Nanobody variants against the chloroplast ATP synthase epsilon chain

The surface this nanobody covers is mostly beta strand, with short loops at its margins and a mix of greasy and polar side chains. It belongs to the epsilon chain of chloroplast ATP synthase from Pentapetalae. Nothing here is measured: structures and binding outcomes are all computed.

Target sequence: MTLNLCVLTPNRIVWNSEVKEIILSTNSGQIGVLPSHAPIATAVDIGILRIRLNDQWLTMALMGGFARIGNNEITILVNDAEKGSDIDLQEAQQTLEIAEANLKKAEGKRQIIEANLALRRARTRVEAINTIS

Starting nanobody: QVQLQESGGGLVQPGGSLRLSCAASGFTGTVILEYWVRQAPEKGLEWVSTIAEEWGAIYYKDSVKGRFTVSRDNAKNTLYLQMNSLKPEDAAQYYCAKLSVTVSRPGKVSFSRGQGTQVTVSS

This is the structural model for those sequences.
């Protein structure tokens, strides 16, 4: 038995295939989803999506949004998504360093909010590489 | 042929209001999500709000919650975004989008996005 997983950004489909299981980070914690899971609609936090194909797990960095689960279908709409295997570690580390520097020099509420979001995204991209290859 | 047409954008002062409309036609299959996204200059597309049709659930990005209201008129096949208490950071090109699946081929997903309508917030 399988789930149909679709991961979207506003302008593209990032993933659209059958999977065995996912682990999704929501605003109230991680949830595991197997076939026949009860219907749920939830906000998705900036964090890691884990996808089980057969006996292998893949990771995806998600940049926040919304998920709908029901009828063995999972639809995840996020601001951005990257497979962990597609992320260049050196670029991700450089982006993290830039985000940390920008937070230190941010002034005013808008810049601080934007800098914190950028930092959270950068940390999540590095985490997606490090979680499993 | 799937067609989405946004309208209702314009220039408004901070604290003002606008109502965006998205007229839709040509969809086949079951629409499961309808949503608004926006793009500010030199930024990527950003999700704003969603209606999940199957469950009647409505979700908003935190920064617009309490200020924006999404709704739908099924008779006119039109999605709306009522935007109140507009701030300069809300200025963007706003797009509506719909996600659908076919009944005869489960898991086949398609989505469509309109050409957008511009919202400008300036004092």

Residues are numbered sequentially along each chain, without an antibody scheme. Every swap is in the binder, and each round builds on, and is compared with, the best design so far.

Q: What happens with Leu33 to Trp, Trp55 to Gln and Pro106 to Gln? Leu33 in CDR1 rests on target Phe66 and Thr75, Trp55 in CDR2 covers target Pro39 through Ala41, Arg68 and Ile69, and Pro106 in CDR3 grazes target Asn4.

A: Predicted binding is weaker, and the binder cannot be placed reliably. Losing the broad ring at 55 may hurt, but no swap can be singled out.

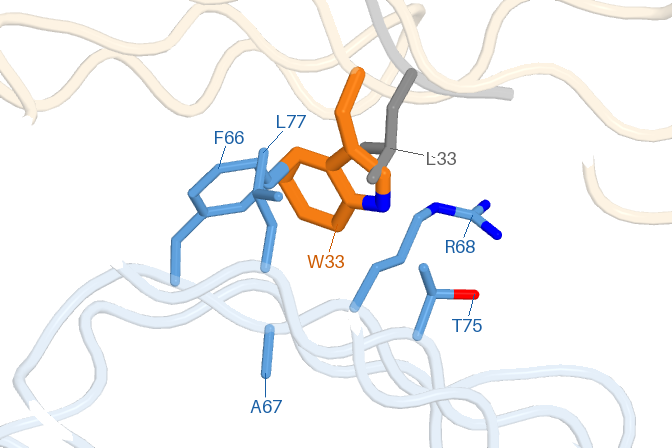
Leu33 to Trp, with the old side chain gray, the new one orange, and target residues including Phe66 and Thr75 blue. Throughout, dashed lines are the polar contacts of just the one model drawn; the description keeps to bonds found in a majority of the models.

Q: Glu54 in CDR2 forms a salt bridge with target Arg68, which binder Trp55 also touches. What about Glu54 to Gln with Trp55 to Ser?

A: The pair weakens predicted binding. The new contacts are uncertain, though target Arg68 presumably loses both a countercharge and an aromatic neighbor.

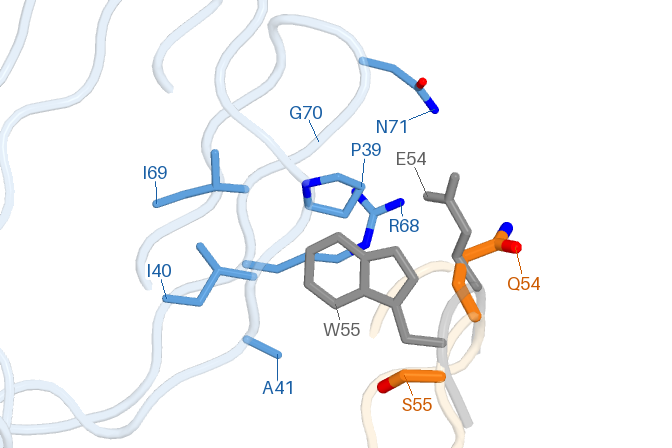
Glu54 to Gln and Trp55 to Ser, near target Pro39, Ala41 and Arg68.

Q: In CDR3, Val109 touches target Cys6, while Phe111 lies against target Leu8 and Asn11 through Ile13. How do Val109 to Tyr and Phe111 to Glu fare?

A: Predicted binding is stronger, and both swaps carry forward. Tyr109 packs against target Asn4 and Cys6 and hydrogen-bonds to the target's Asn4 backbone and Glu73, while its own backbone bonds to target Asn16. Glu111 only brushes target Ile13. The tyrosine's contacts plausibly outweigh the losses, which include hydrogen bonds from binder Trp47 and Tyr59, but the swaps are not tested separately.

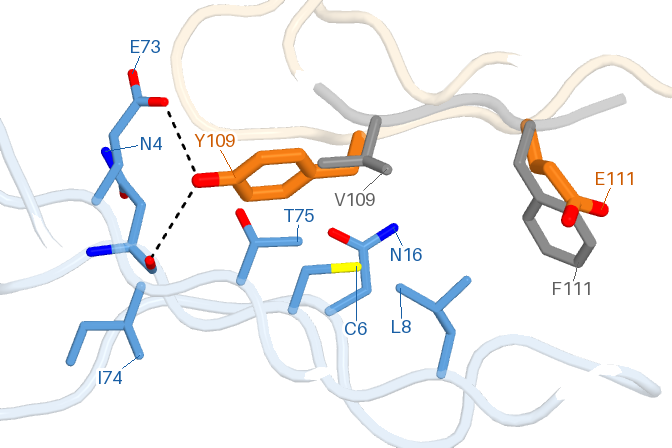
Val109 to Tyr and Phe111 to Glu, near target Asn4, Cys6, Asn16 and Glu73.

Q: Tyr35 meets target Leu8 and Leu77, and binder Thr50 also meets that Leu77. What follows from Tyr35 to Met with Thr50 to Leu?

A: Much weaker predicted binding follows, with no dependable pose. Both replacements are greasy, so shape may matter more here than hydrophobicity.

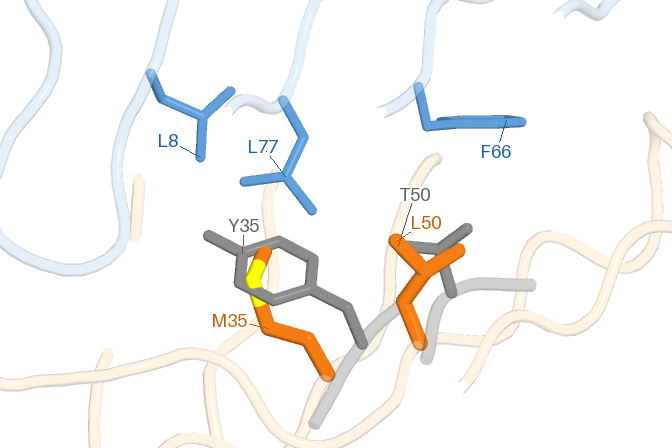
Tyr35 to Met and Thr50 to Leu, near target Leu8, Phe66 and Leu77.

Q: Tyr59 in CDR2 lies on target Ala43, Gly65 and Phe66, and Glu111 skims target Ile13. What do Tyr59 to Asp and Glu111 to Val do?

A: They weaken predicted binding. Val111 now packs against target Ile13, but Asp59 keeps only target Phe66, and binder Trp47, Leu99 and Tyr109 lose some packing. The losses seem to exceed the gain.

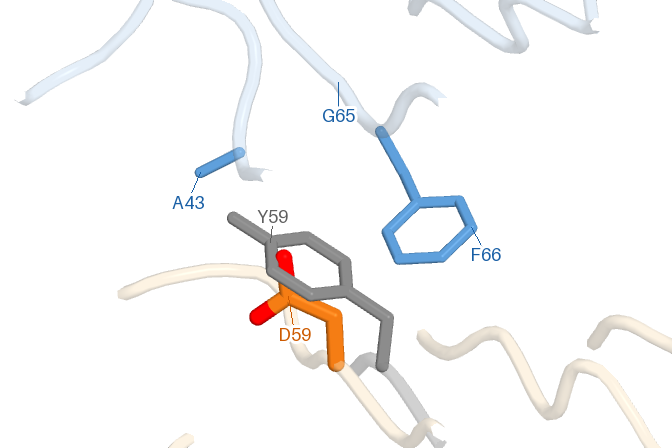
Tyr59 to Asp, beside target Ala43, Gly65 and Phe66.

Q: Glu54 pairs with target Arg68, Lys108 bonds to the target's Asn16 backbone, and Tyr109 reaches target Asn4, Cys6, Asn16 and Glu73. What of Glu54 to Gln, Lys108 to Leu and Tyr109 to Val?

A: Binding is predicted to be far weaker. No trustworthy pose emerges, but removing polar partners from two loops at once could explain it.

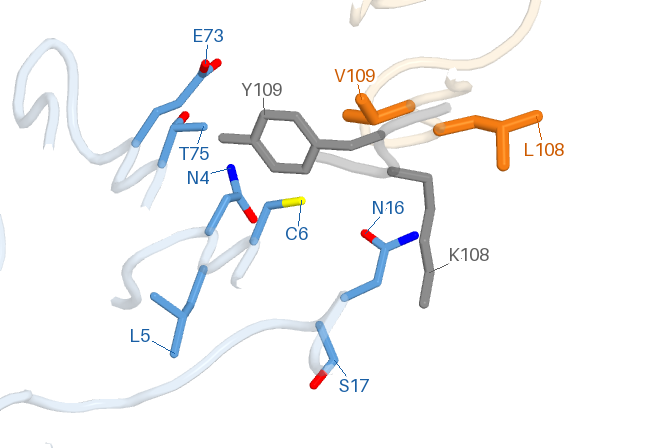
Lys108 to Leu and Tyr109 to Val, laid onto the earlier pose near target Asn4, Cys6 and Asn16.

Q: How about Tyr59 to Arg alone, replacing the ring over target Ala43, Gly65 and Phe66?

A: Predicted binding is much weaker, and the pose is unresolved. A long, positively charged side chain probably suits this nonpolar patch poorly.

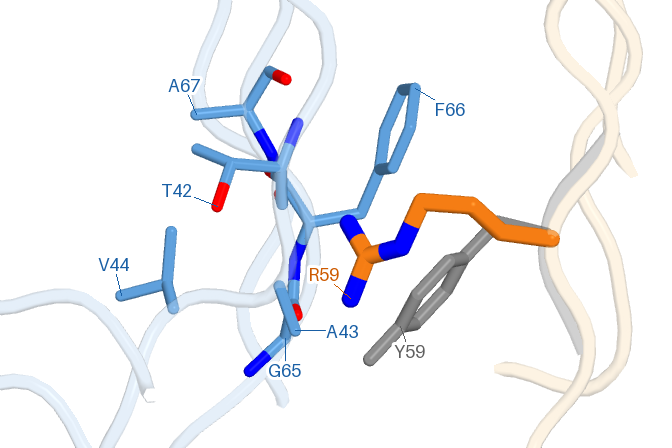
Tyr59 to Arg, laid onto the earlier pose near target Ala43, Gly65 and Phe66.

Q: Tyr59 to Asn and Tyr109 to Arg replace the rings on target Phe66 and Cys6, respectively. Which way does this round go?

A: It goes toward far weaker predicted binding. With no reliable structure, either swap or both could be responsible.

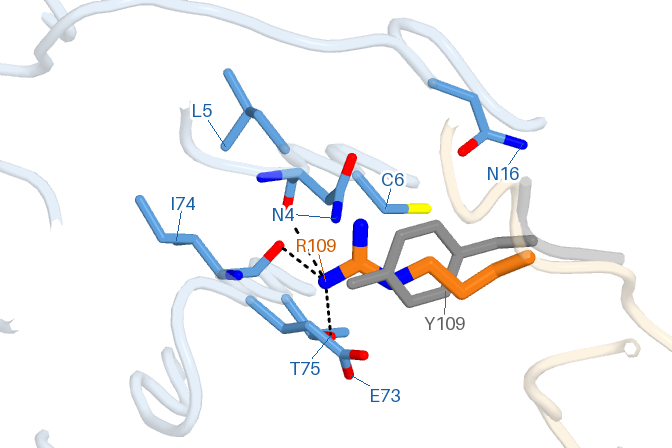
Tyr109 to Arg, near target Asn4, Cys6 and Glu73.

Q: Leu33 leans on target Thr75. What does Leu33 to Gly do?

A: This swap alone makes predicted binding much weaker. The resulting contacts are unknown, but glycine offers no side chain to pack and may loosen CDR1.

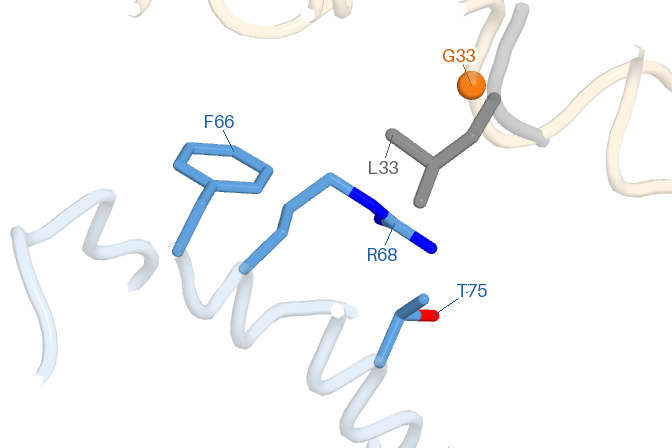
Leu33 to Gly, near target Phe66, Arg68 and Thr75.

Q: Thr50 touches target Leu77, Tyr59 the target's Phe66 patch, and Tyr109 the target strands around Cys6. What comes of Thr50 to Val, Tyr59 to Glu and Tyr109 to Ser?

A: Predicted binding is about unchanged, and the swaps are not kept. Val50 reaches target Phe66 as well as Leu77, Glu59 retains target Phe66, and Ser109 keeps target Cys6 and its backbone bond to target Asn16. The valine's added packing may offset the missing rings.

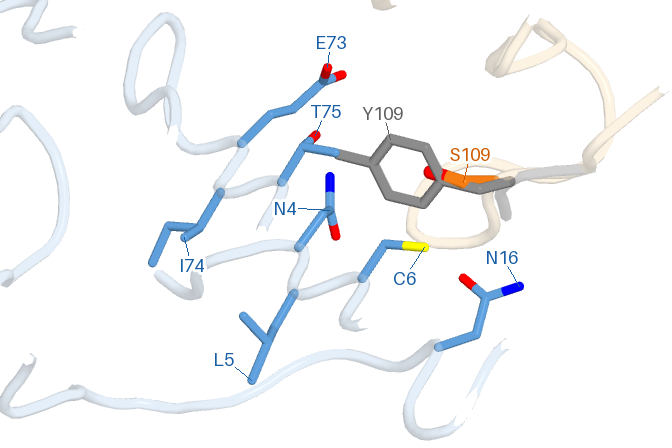
Tyr109 to Ser, near target Asn4, Cys6 and Asn16.

Q: Ile32 in CDR1 sits against target Arg68, and Gly107 in CDR3 just reaches target Asn4 and Asn16. What about Ile32 to Gln with Gly107 to Ser?

A: The prediction is weaker binding, without a settled pose. Lost greasy contact or reduced loop freedom might contribute.

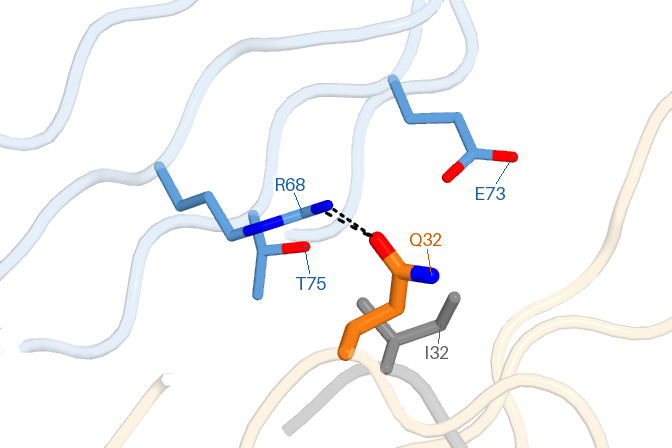
Ile32 to Gln, near target Arg68, Glu73 and Thr75.

Q: Leu33 contacts target Thr75, Gly107 grazes target Asn4 and Asn16, and Lys108 bonds to the latter's backbone. How do Leu33 to Phe, Gly107 to Leu and Lys108 to Arg fare?

A: Together they leave predicted binding far weaker. All add bulk, so crowding is possible, but no dependable structure confirms it.

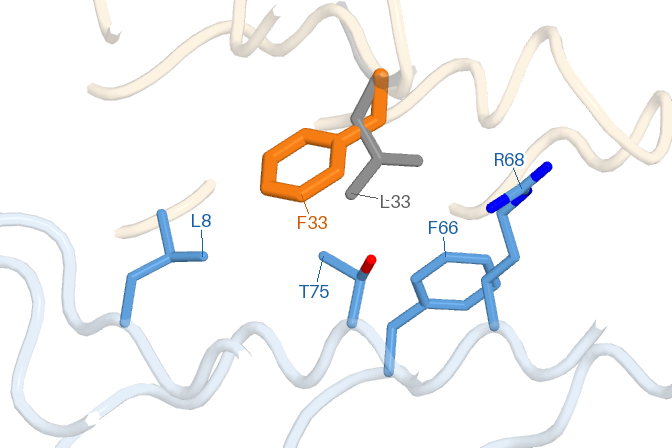
Leu33 to Phe, laid onto the earlier pose near target Leu8, Phe66 and Thr75.

Q: Ala57 in CDR2 lightly touches target Ala41. What happens with Ala57 to Gln?

A: Predicted binding is stronger, making this the best design so far. Gln57 only brushes target Ala41 and Phe66, while binder Tyr35, Trp47 and Leu99 lose some packing. The contacts do not explain the gain.

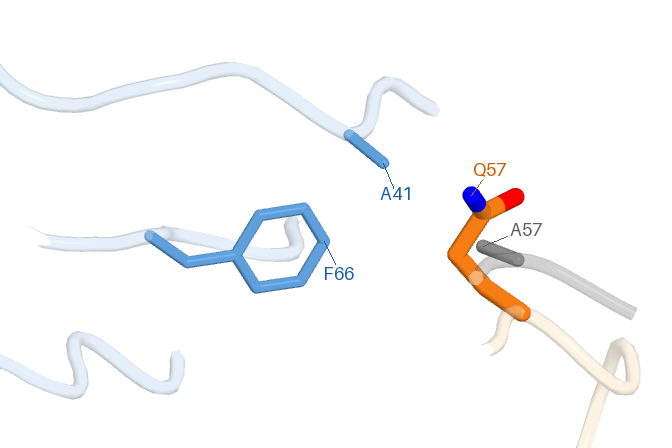
Ala57 to Gln, beside target Ala41 and Phe66.

Q: Ile32 now grazes target Arg68 and Thr75, Glu54 bonds with target Arg68 and Asn71, and Gln57 skims target Ala41 and Phe66. What do Ile32 to Val, Glu54 to Asp and Gln57 to Ala bring?

A: They bring stronger predicted binding, and all carry forward, returning position 57 to alanine. Val32 lightly meets target Arg68, Glu73 and Thr75. Asp54 brushes target Arg68 without a salt bridge, and Ala57 makes no lasting contact. Binder Ile58 newly packs against target Phe66, so CDR2 may settle better, though no one swap earns the credit.

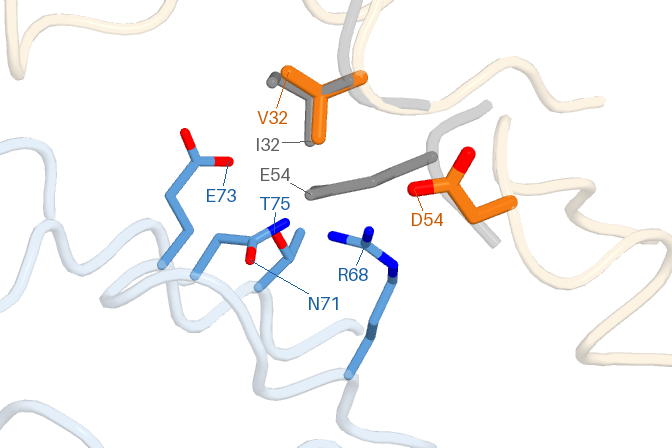
Ile32 to Val and Glu54 to Asp, near target Arg68, Asn71 and Thr75.

Q: Tyr109 rests on target Asn4, Cys6 and Asn16, with a backbone bond to the last. What does Tyr109 to Ile do alone?

A: Predicted binding becomes much weaker. Ile109 keeps the backbone bond but packs only against target Cys6. Binder Tyr35, Thr50 and Leu99 lose contacts, although Pro106 gains target Glu18. Since serine is tolerated here alongside other swaps, isoleucine's branched shape may matter as well as the lost ring.

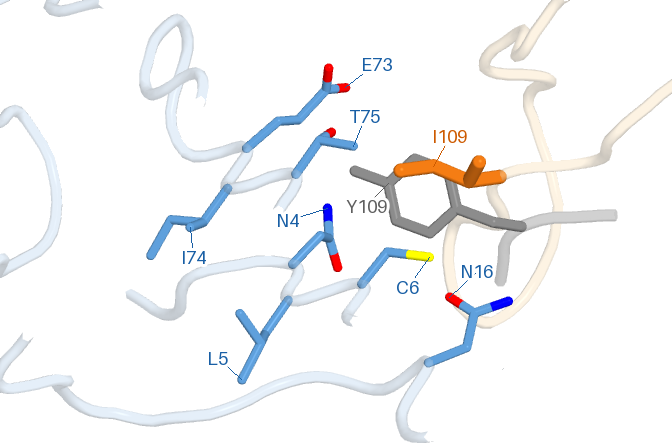
Tyr109 to Ile, near target Asn4, Cys6 and Asn16.

Q: Asp54 skims target Arg68, Gly107 grazes target Asn4, Asn16 and Ser17, and Tyr109 covers target Asn4, Cys6 and Asn16. What about Asp54 to Trp, Gly107 to His and Tyr109 to Gln?

A: Far weaker binding is predicted, and the binder's placement is uncertain. Added bulk and the missing tyrosine are both plausible causes.

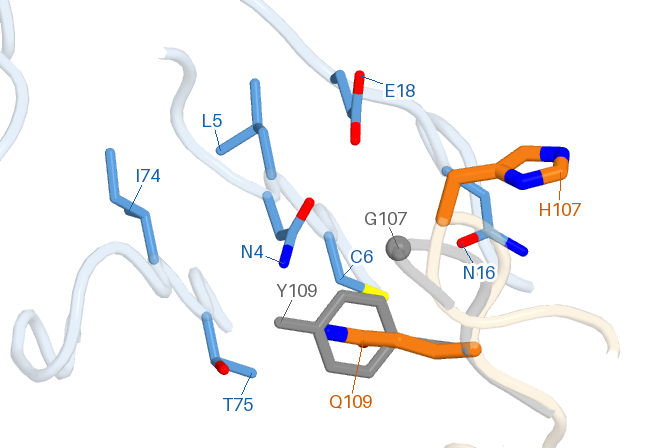
Gly107 to His and Tyr109 to Gln, laid onto the earlier pose near target Asn4, Cys6 and Asn16.

The best design overall comes from round fourteen and differs from the start by Ile32 to Val, Glu54 to Asp, Val109 to Tyr and Phe111 to Glu. Its predicted binding is much stronger than the start's, with moderate confidence in the modelled interface.

Final nanobody: QVQLQESGGGLVQPGGSLRLSCAASGFTGTVVLEYWVRQAPEKGLEWVSTIAEDWGAIYYKDSVKGRFTVSRDNAKNTLYLQMNSLKPEDAAQYYCAKLSVTVSRPGKYSESRGQGTQVTVSS

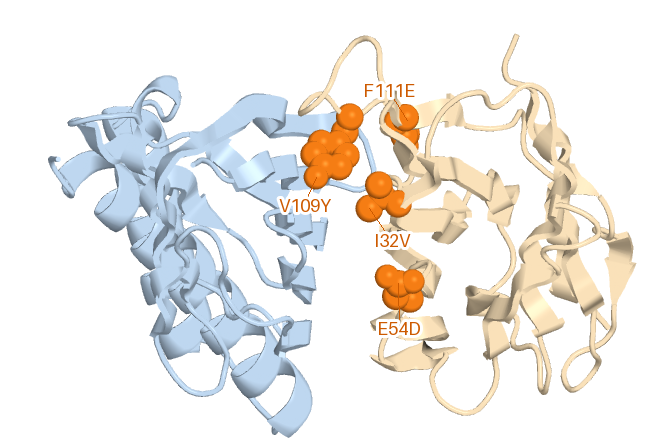
The whole final complex, target pale blue and binder pale orange, with side chains that differ from the start as orange spheres.

What does this target want from a binder? The predictions favor greasy and aromatic cover across its strands. Binder Leu33, Tyr35, Trp47, Thr50 and Leu99 gather around target Leu8 and Leu77, while framework Val37 and Leu45 meet target Pro10. Trp55 spans target Pro39 through Ala41 and Arg68, and Ile58 meets target Phe66. In CDR3, the predictions favor tyrosine at 109, with Lys108 beside it bonding to the target's Asn16 backbone. A salt bridge from position 54 appears dispensable.

The clearest things to avoid, each tested alone, are glycine at binder position 33, arginine at 59 and isoleucine at 109. Replacing binder Trp55 or enlarging Gly107 also accompanies weaker predicted binding, though only combined swaps support that caution.